# A nanobody against a carrier domain, replacement by replacement

## The starting design

The starting design was a 120-residue nanobody (VHH) set against a carrier domain-containing protein from the Rhizobium/Agrobacterium group. All complexes were modeled, and every binding outcome was a prediction rather than a measurement.

Target sequence: MRPAEREVVFSKRALAATITGIDSDDGADDMIVGLSLGEAILFVAEEAGIGASNAHVSYGESRTLSYTDCLSVYRDFGLSLKADAKS

Starting nanobody: QVQLQESGGGLVQPGGSLRLSCAASGFTFKLLLESWVRQAPGEGREWVSSIMRKSGYTFYAKSVKGRFTIARDNVKNTLYLLMDSLKSDDTAVYYCAKVEYSGGKLRISWGQGTQVTVSS

Predicted complex (target, then binder):
Amino acid sequence: MRPAEREVVFSKRALAATITGIDSDDGADDMIVGLSLGEAILFVAEEAGIGASNAHVSYGESRTLSYTDCLSVYRDFGLSLKADAKS
Amino acid sequence: QVQLQESGGGLVQPGGSLRLSCAASGFTFKLLLESWVRQAPGEGREWVSSIMRKSGYTFYAKSVKGRFTIARDNVKNTLYLLMDSLKSDDTAVYYCAKVEYSGGKLRISWGQGTQVTVSS
């Protein structure tokens, strides 16, 4: 992910996001809803870490972040994302 | 495997308060995220609030922010939703959901729900 792309993702951090690649107990596909894009990146990169390596974060109409995309944004903007979560 | 049981719902007047509980049984040390989600009759599920297990960050839907508080008691292994200033629009079945890391992937478990009715 290029630096300019990471900046664009961060600028959209308040948009609603969905975390996919989550299984329910009965084996059906499920998802985590309710978090903003910034909060979803925090969850993937900080809270879950490698446990989220198969997860994806979707936002907007068609944008999707892989696990490694989330790590790249977190590396550059993690302190700012945490500051938002504290407020 | 985790089993979830909600309780604390009931009938309350507008402006009233309730505390919902979600007790978990089974092994939960890999817990990552806990949430409350509600569903009104004839509507889809609506996310209400979440708490991240390690960081402790809490998040709320705009419709409930300032009125609801999510909290966790680690000794009792119980998740709470403290609801104040209840409105008729809060009438719904409230479900708890918990995300854990198991078997190399994230898994979500759902409770059975508890009814909250706010009526004048």
């Amino acid at each position: 992910m290029r630096p300019a792309e990471r900046e664009v993702v961060f600028s959209k951090r308040a948009l609603a996001a969905t975390i996919t690649g989550i299984d329910s107990d009965d084996g059906a596909d499920d998802m985590i809803v309710g978090l903003s894009l910034g909060e979803a990146i925090l969850f993937v990169a900080e809270e879950a870490g490698i446990g989220a390596s198969n997860a994806h974060v979707s936002y907007g109409e068609s944008r999707t972040l892989s696990y490694t995309d989330c790590l790249s944004v977190y590396r550059d903007f993690g302190l700012s994302l945490k500051a938002d979560a504290k407020s | 495997q985790v089993q979830l049981q909600e309780s604390g719902g009931g009938l309350v007047q507008p402006g009233g308060s309730l505390r919902l509980s979600c007790a978990a049984s089974g092994f939960t040390f890999k817990l990552l995220l806990e949430s409350w989600v509600r569903q009104a009759p004839g509507e889809g599920r609506e996310w209400v609030s979440s708490i991240m297990r390690k960081s402790g960050y809490t998040f709320y839907a705009k419709s409930v922010k300032g009125r609801f508080t999510i909290a966790r008691d680690n000794v009792k292994n119980t998740l709470y939703l403290l609801m104040d200033s209840l409105k008729s629009d809060d009438t719904a079945v409230y479900y708890c959901a918990k995300v854990e890391y198991s078997g190399g992937k994230l898994r979500i478990s759902w409770g059975q729900g508890t009814q909250v009715t706010v009526s004048s």

Numbering is sequential along each chain and follows no antibody scheme. The binder's Leu32 and Leu33 (CDR1), Met52 (CDR2) and Leu106 (CDR3) gathered around Phe43 on a target helix. The CDR2 backbone hydrogen-bonded to target Glu47, while binder Tyr57 and Phe59 covered neighboring surface. Framework Trp47 lay against target Val33 and Gly34. CDR3 ran along an acidic target loop, where binder Leu106 and Ile108 paired with the backbone of target Asp23.

## Arg53→Gly/Lys105→Arg

The Arg53→Gly/Lys105→Arg mutant outperformed the start in silico and became the running best. In CDR3, Arg105 kept lysine's salt bridge to target Asp23 and added a hydrogen bond to the backbone of target Gly21. In CDR2, Gly53 lost a backbone hydrogen bond to target Glu47. Arginine's additional donors may have helped at 105, but the two replacements were not separated.

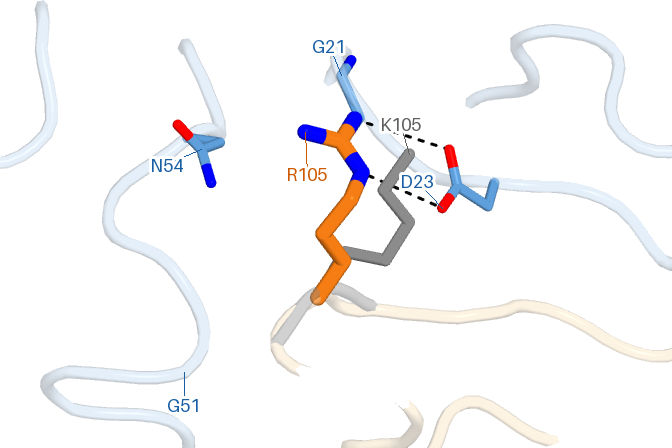
Lys105→Arg, with the old side chain gray, the new one orange, and target Gly21, Asp23, Gly51 and Asn54 blue. Only one of the repeated predictions is pictured each time, with dashes for its possible hydrogen bonds; only those that persist from model to model count as bonds in the text.

## Arg105→Gly

Arg105→Gly was predicted to be deleterious and was not kept. Without a side chain, the position lost its hold on target Asp23 and Gly21 and only grazed target Gly51. Those polar contacts apparently mattered in this version of CDR3.

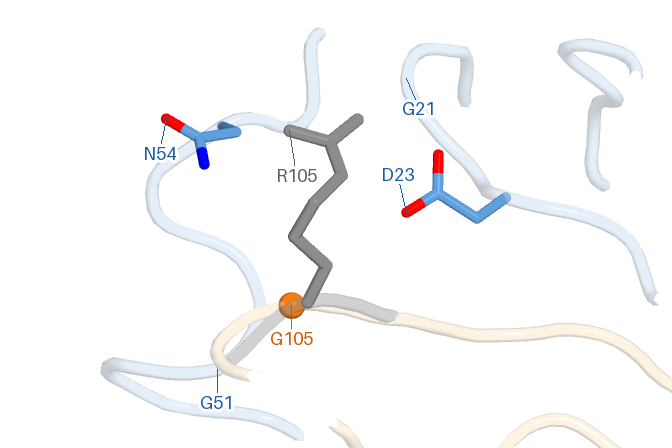
Arg105→Gly beside target Gly21, Asp23, Gly51 and Asn54.

## Glu100→Tyr

In CDR3, Glu100→Tyr was predicted to be beneficial, and it joined the running best. Glutamate had made no lasting contact, whereas tyrosine hydrogen-bonded to target Asp25. The gain may have come from that bond, from removing a negative charge near an acidic loop, or from both.

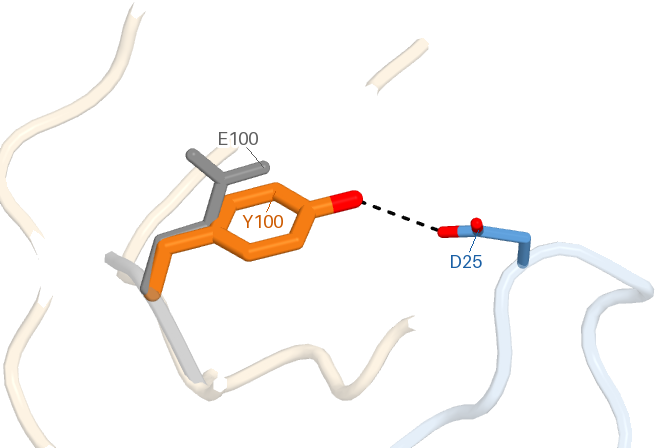
Glu100→Tyr with target Asp25.

## Met52→Gly/Tyr101→Lys/Arg105→Gly

Met52→Gly/Tyr101→Lys/Arg105→Gly underperformed the running best by a wide margin in silico and was set aside. Gly52 gave up methionine's packing against target Phe43 and Glu47, and Gly105 again lost the salt bridge. Lys101 touched target Gly51 as tyrosine had. A gap in the hydrophobic cluster was a plausible cause, although the replacement at 52 was never tested alone.

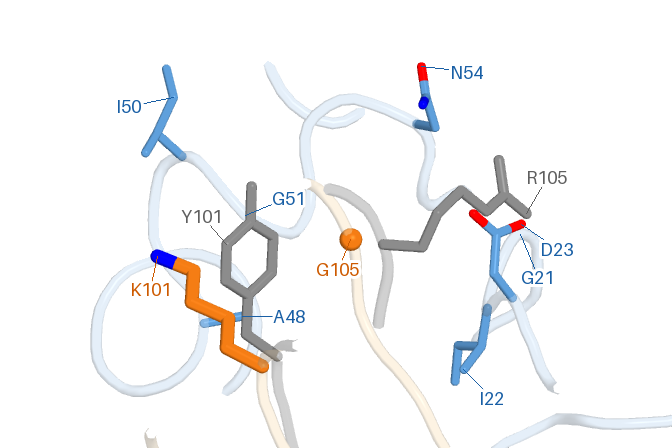
Arg105→Gly and Tyr101→Lys near target Gly21, Asp23, Ala48 and Gly51.

## Leu31→Phe/Tyr101→Asp/Arg105→Gly

Leu31→Phe/Tyr101→Asp/Arg105→Gly outperformed the running best in silico, and all three replacements were carried forward. Their own contacts did not explain this: Phe31 in CDR1 had no stable partner, and Asp101 and Gly105 merely brushed target Gly51.

Elsewhere, binder Leu106 gained packing against target Ala48 and a backbone hydrogen bond with target Gly51, and framework Arg45 formed a salt bridge to target Asp29. Hydrogen bonds from binder Tyr100, Ser109 and Trp110 to the acidic loop disappeared. A resettling of the interface may have outweighed the loss of Arg105.

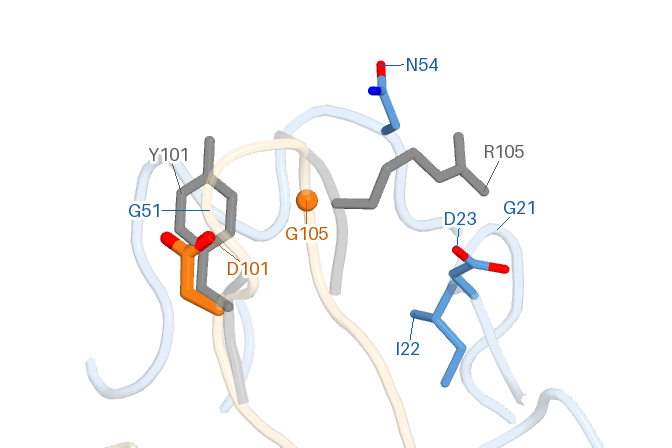
Arg105→Gly and Tyr101→Asp near target Gly21, Asp23 and Gly51.

## Gly53→Ser/Tyr57→Asn

The CDR2 pair Gly53→Ser/Tyr57→Asn was predicted to be deleterious, so the running best stood. Ser53, like glycine, scarcely reached target Glu47. Tyr57 had spread across target Leu42, Ala85 and Lys86, but the smaller, polar asparagine only skimmed Ala85. Lost aromatic packing was the likelier explanation.

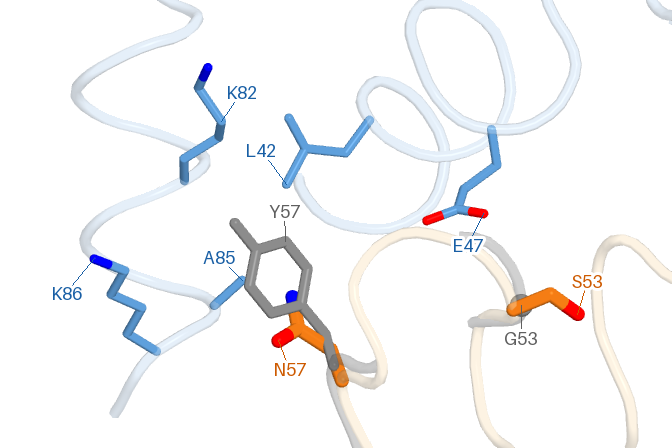
Tyr57→Asn and Gly53→Ser with target Leu42, Glu47, Ala85 and Lys86.

## Tyr57→Thr/Leu106→Tyr

With Tyr57→Thr/Leu106→Tyr, the binder underperformed severely in silico, and the mutant was dropped. It could not be placed reliably on the target, so its new contacts were unknown. Leu106 had fitted among target Ile22, Phe43, Ala48, Gly51 and Ala52. Tyrosine may have been too bulky there, and threonine too short to replace the ring at 57.

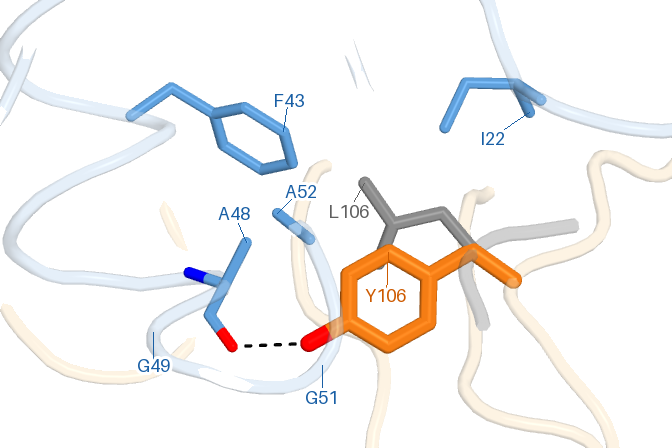
Leu106→Tyr among target Ile22, Phe43, Ala48, Gly51 and Ala52.

## Phe59→Thr/Arg107→Lys

Phe59→Thr/Arg107→Lys underperformed in silico and was not adopted. In CDR2, threonine surrendered most of phenylalanine's packing against target Leu35, Glu39 and Ala85. In CDR3, Arg107 had formed salt bridges to target Asp23 and Asp25 and a hydrogen bond to the backbone of target Ser24. Lysine retained only packing against Asp23, suggesting that charge alone could not reproduce arginine's network. Either loss could have contributed.

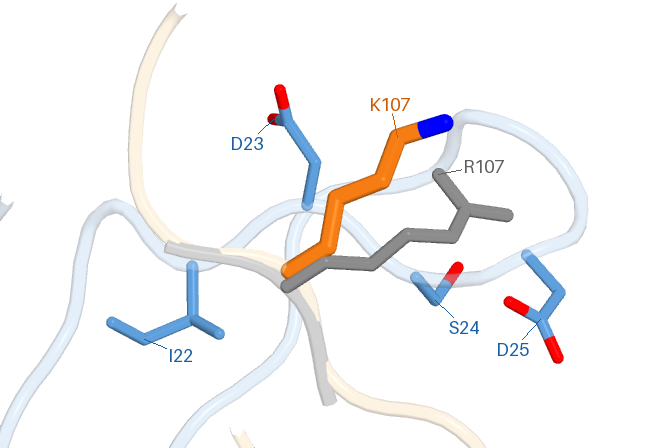
Arg107→Lys alongside target Ile22, Asp23, Ser24 and Asp25.

## Asp101→Glu/Gly105→Arg

Asp101→Glu/Gly105→Arg was predicted to be neutral, leaving the running best unchanged. Glu101 reached target Gly51, and Arg105 regained the salt bridge to target Asp23. However, binder Arg107 lost packing against that loop, and binder Arg45 lost its salt bridge. Gains and losses may have canceled, so a residue useful earlier offered no evident advantage here.

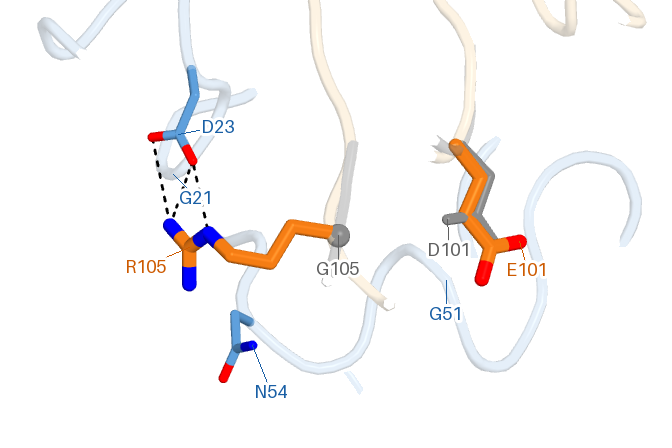
Gly105→Arg and Asp101→Glu with target Gly21, Asp23, Gly51 and Asn54.

## Ser50→Tyr/Leu106→Asp

Ser50→Tyr/Leu106→Asp was predicted to be strongly deleterious and was discarded. Tyr50 in CDR2 gained packing against target Leu35, but Asp106 lost target Phe43, Ala48 and Ala52, along with the backbone pairing to target Asp23. Burying a carboxylate among nonpolar groups is costly, which made Asp106 the main suspect without clearing Tyr50.

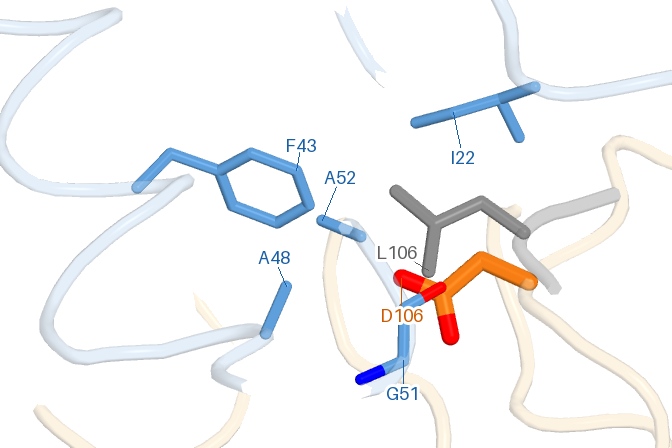
Leu106→Asp among target Ile22, Phe43, Ala48, Gly51 and Ala52.

## Val99→Ile/Gly105→Ser/Arg107→Ser

The CDR3 mutant Val99→Ile/Gly105→Ser/Arg107→Ser greatly underperformed in silico and went no further. Ile99 still rested on target Ile32, and Ser105 hydrogen-bonded to target Asp23. Short, uncharged Ser107 could not maintain the salt bridges to target Asp23 and Asp25. That loss probably mattered, though binder Tyr57 and Phe59 also shed some packing.

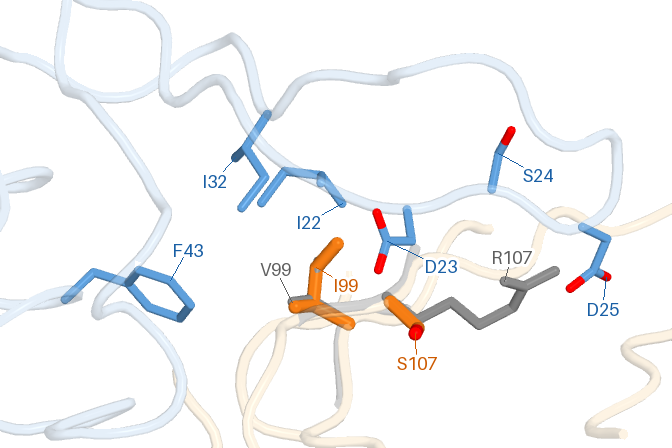
Arg107→Ser and Val99→Ile with target Asp23, Asp25, Ile32 and Phe43.

## Phe59→Tyr/Val99→Thr/Ile108→Leu

Together, Phe59→Tyr/Val99→Thr/Ile108→Leu were predicted to be deleterious, and none was kept. Tyr59 held target Leu35 and Glu39 but not Ala85, while Thr99 set a more polar side chain against target Ile32. Leu108 preserved the backbone pairing but lost target Ile22 and Ser24. Several small mismatches of shape and polarity may have added up.

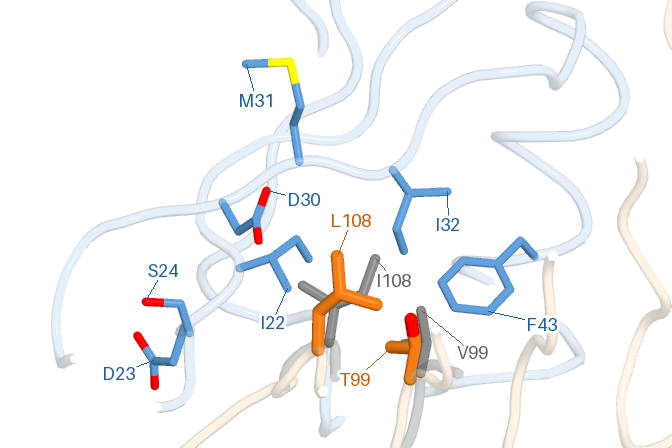
Ile108→Leu and Val99→Thr near target Ile22, Ser24, Asp30 and Ile32.

## Lys30→Glu/Asp101→Gln/Gly105→Arg

Lys30→Glu/Asp101→Gln/Gly105→Arg roughly matched the running best in silico and did not displace it. Position 30 in CDR1 had no persistent contact with either charge. Gln101 lay against target Gly51, and Arg105 paired with target Asp23 as binder Arg45 released target Asp29. One salt bridge may simply have replaced another.

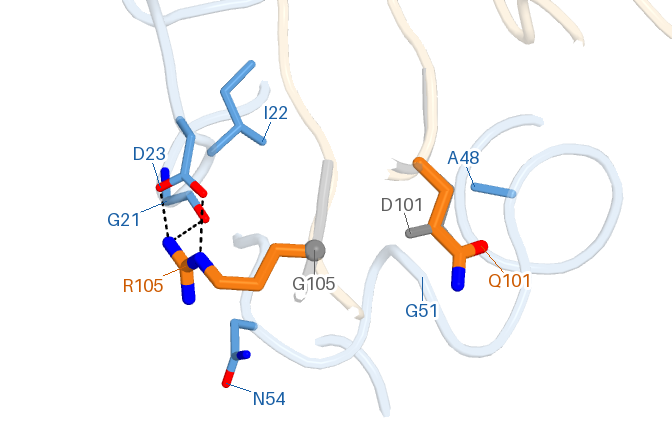
Gly105→Arg and Asp101→Gln beside target Gly21, Asp23, Ala48 and Gly51.

## Asp101→Arg/Gly104→Ser

The prediction for Asp101→Arg/Gly104→Ser was neutral, and the running best remained. Arg101 hydrogen-bonded to the backbone of target Ala48, while binder Leu106 lost its backbone bond with target Gly51. Ser104, like glycine, made only glancing contact. Tolerance of the charge reversal suggested that position 101 did not need to be acidic.

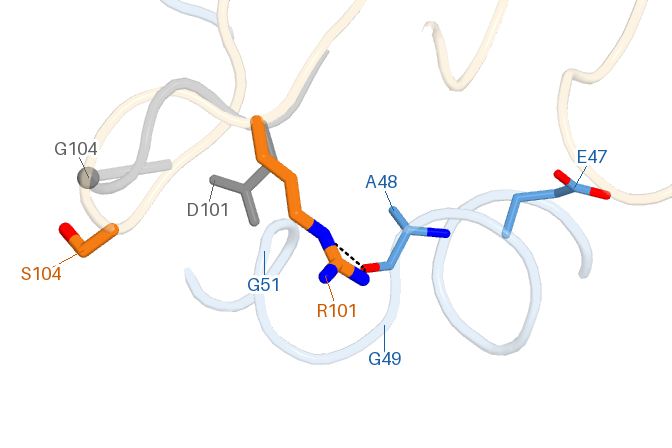
Asp101→Arg and Gly104→Ser with target Glu47, Ala48, Gly49 and Gly51.

## Asp101→Glu

On its own, Asp101→Glu was predicted to be neutral and was not retained. The longer side chain packed against target Gly51, but binder Leu106 lost its backbone bond to that residue. Because Glu101 fared similarly with and without Arg105, the arginine seemed to add little in this background.

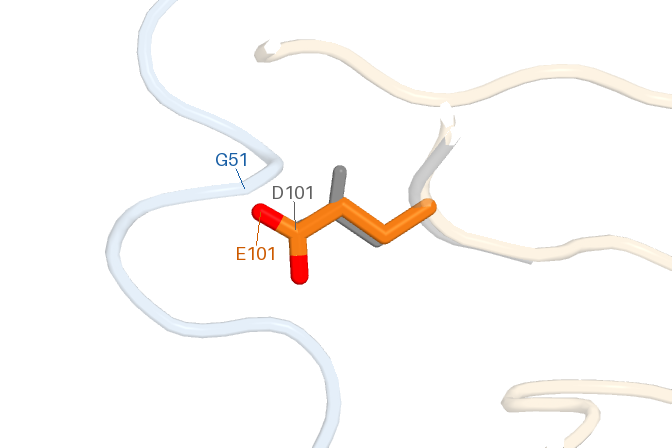
Asp101→Glu beside target Gly51.

## Gly104→Leu

Gly104→Leu performed about as well in silico as the running best, which stayed in place. Glycine had only grazed target Asn54, and leucine did no more at target Asp23. This part of CDR3 apparently offered no pocket for a larger hydrophobic group.

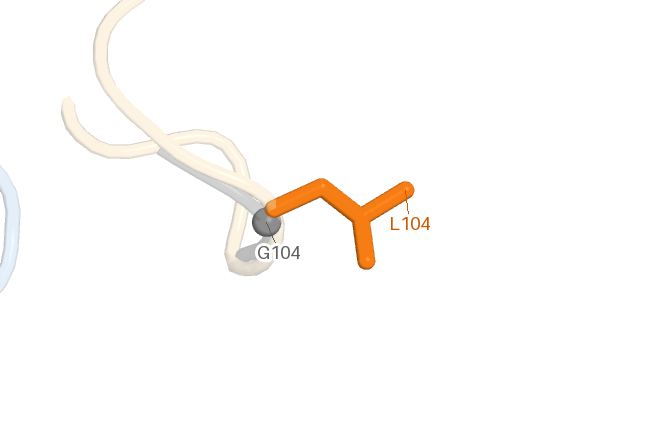
Gly104→Leu, with no target residue near enough to be drawn.

## Ser55→Thr/Arg107→Trp/Ile108→Met

Ser55→Thr/Arg107→Trp/Ile108→Met underperformed in silico and was left behind. Thr55 preserved serine's hydrogen bonds to target Glu47. Trp107 lay along the acidic loop and hydrogen-bonded to target Asp25, but could form no salt bridges. Met108 traded packing against target Ile22, Ser24 and Asp30 for target Ile32 and an extra backbone bond. The CDR3 replacements were the more likely source of the decline.

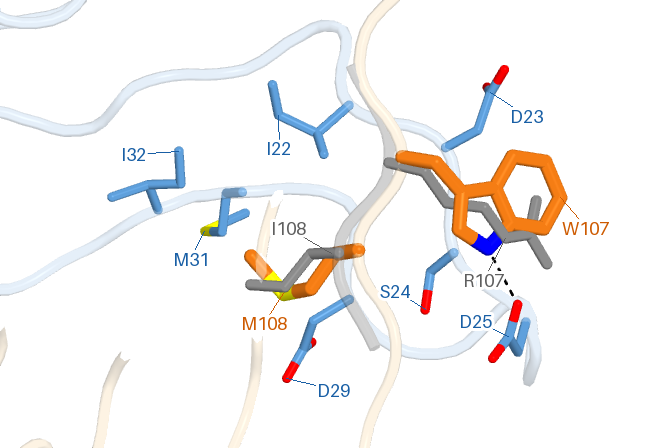
Ile108→Met and Arg107→Trp with target Ile22, Asp23, Ser24, Asp25 and Ile32.

## The overall best design

The best design came from the Leu31→Phe/Tyr101→Asp/Arg105→Gly mutant. Relative to the start it carried Leu31→Phe/Arg53→Gly/Glu100→Tyr/Tyr101→Asp/Lys105→Gly. It far outperformed the start in silico, and its interface was predicted with confidence.

Final nanobody: QVQLQESGGGLVQPGGSLRLSCAASGFTFKFLLESWVRQAPGEGREWVSSIMGKSGYTFYAKSVKGRFTIARDNVKNTLYLLMDSLKSDDTAVYYCAKVYDSGGGLRISWGQGTQVTVSS

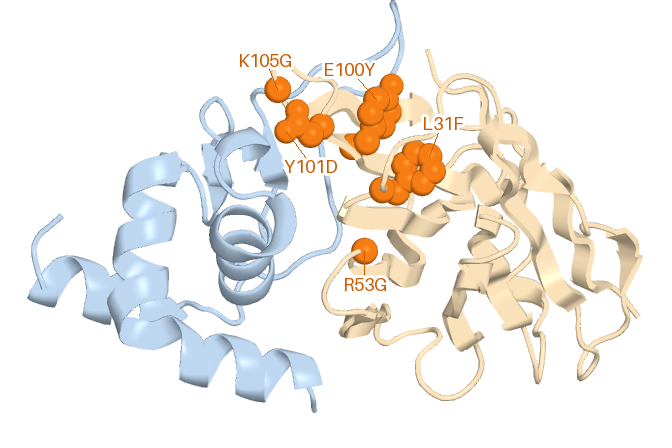
The whole final complex, with the target pale blue, the binder pale orange, and side chains that differ from the start as orange spheres.

## What this target wants from a binder

The predictions favored a hydrophobic cluster around target Phe43, built from binder Leu32, Leu33, Met52 and Leu106, with aromatic rings at binder positions 57 and 59 and CDR2 hydrogen bonds to target Glu47. Along the target's acidic loop, they favored CDR3 backbone pairing, arginine at 107 for salt bridges, isoleucine at 108 for packing, and tyrosine over glutamate at 100.

Binder positions 30, 101 and 104 accepted varied side chains in the best design, and the value of Arg105 depended on its neighbors. The framework Arg45 salt bridge could be lost without a net predicted penalty.

The changes to avoid were a charged or bulky residue at 106, small side chains at 52, 57 or 59, and loss of arginine at 107. Each of these warnings was inferred from mutants carrying several replacements, so the predicted cost of any single one remained uncertain.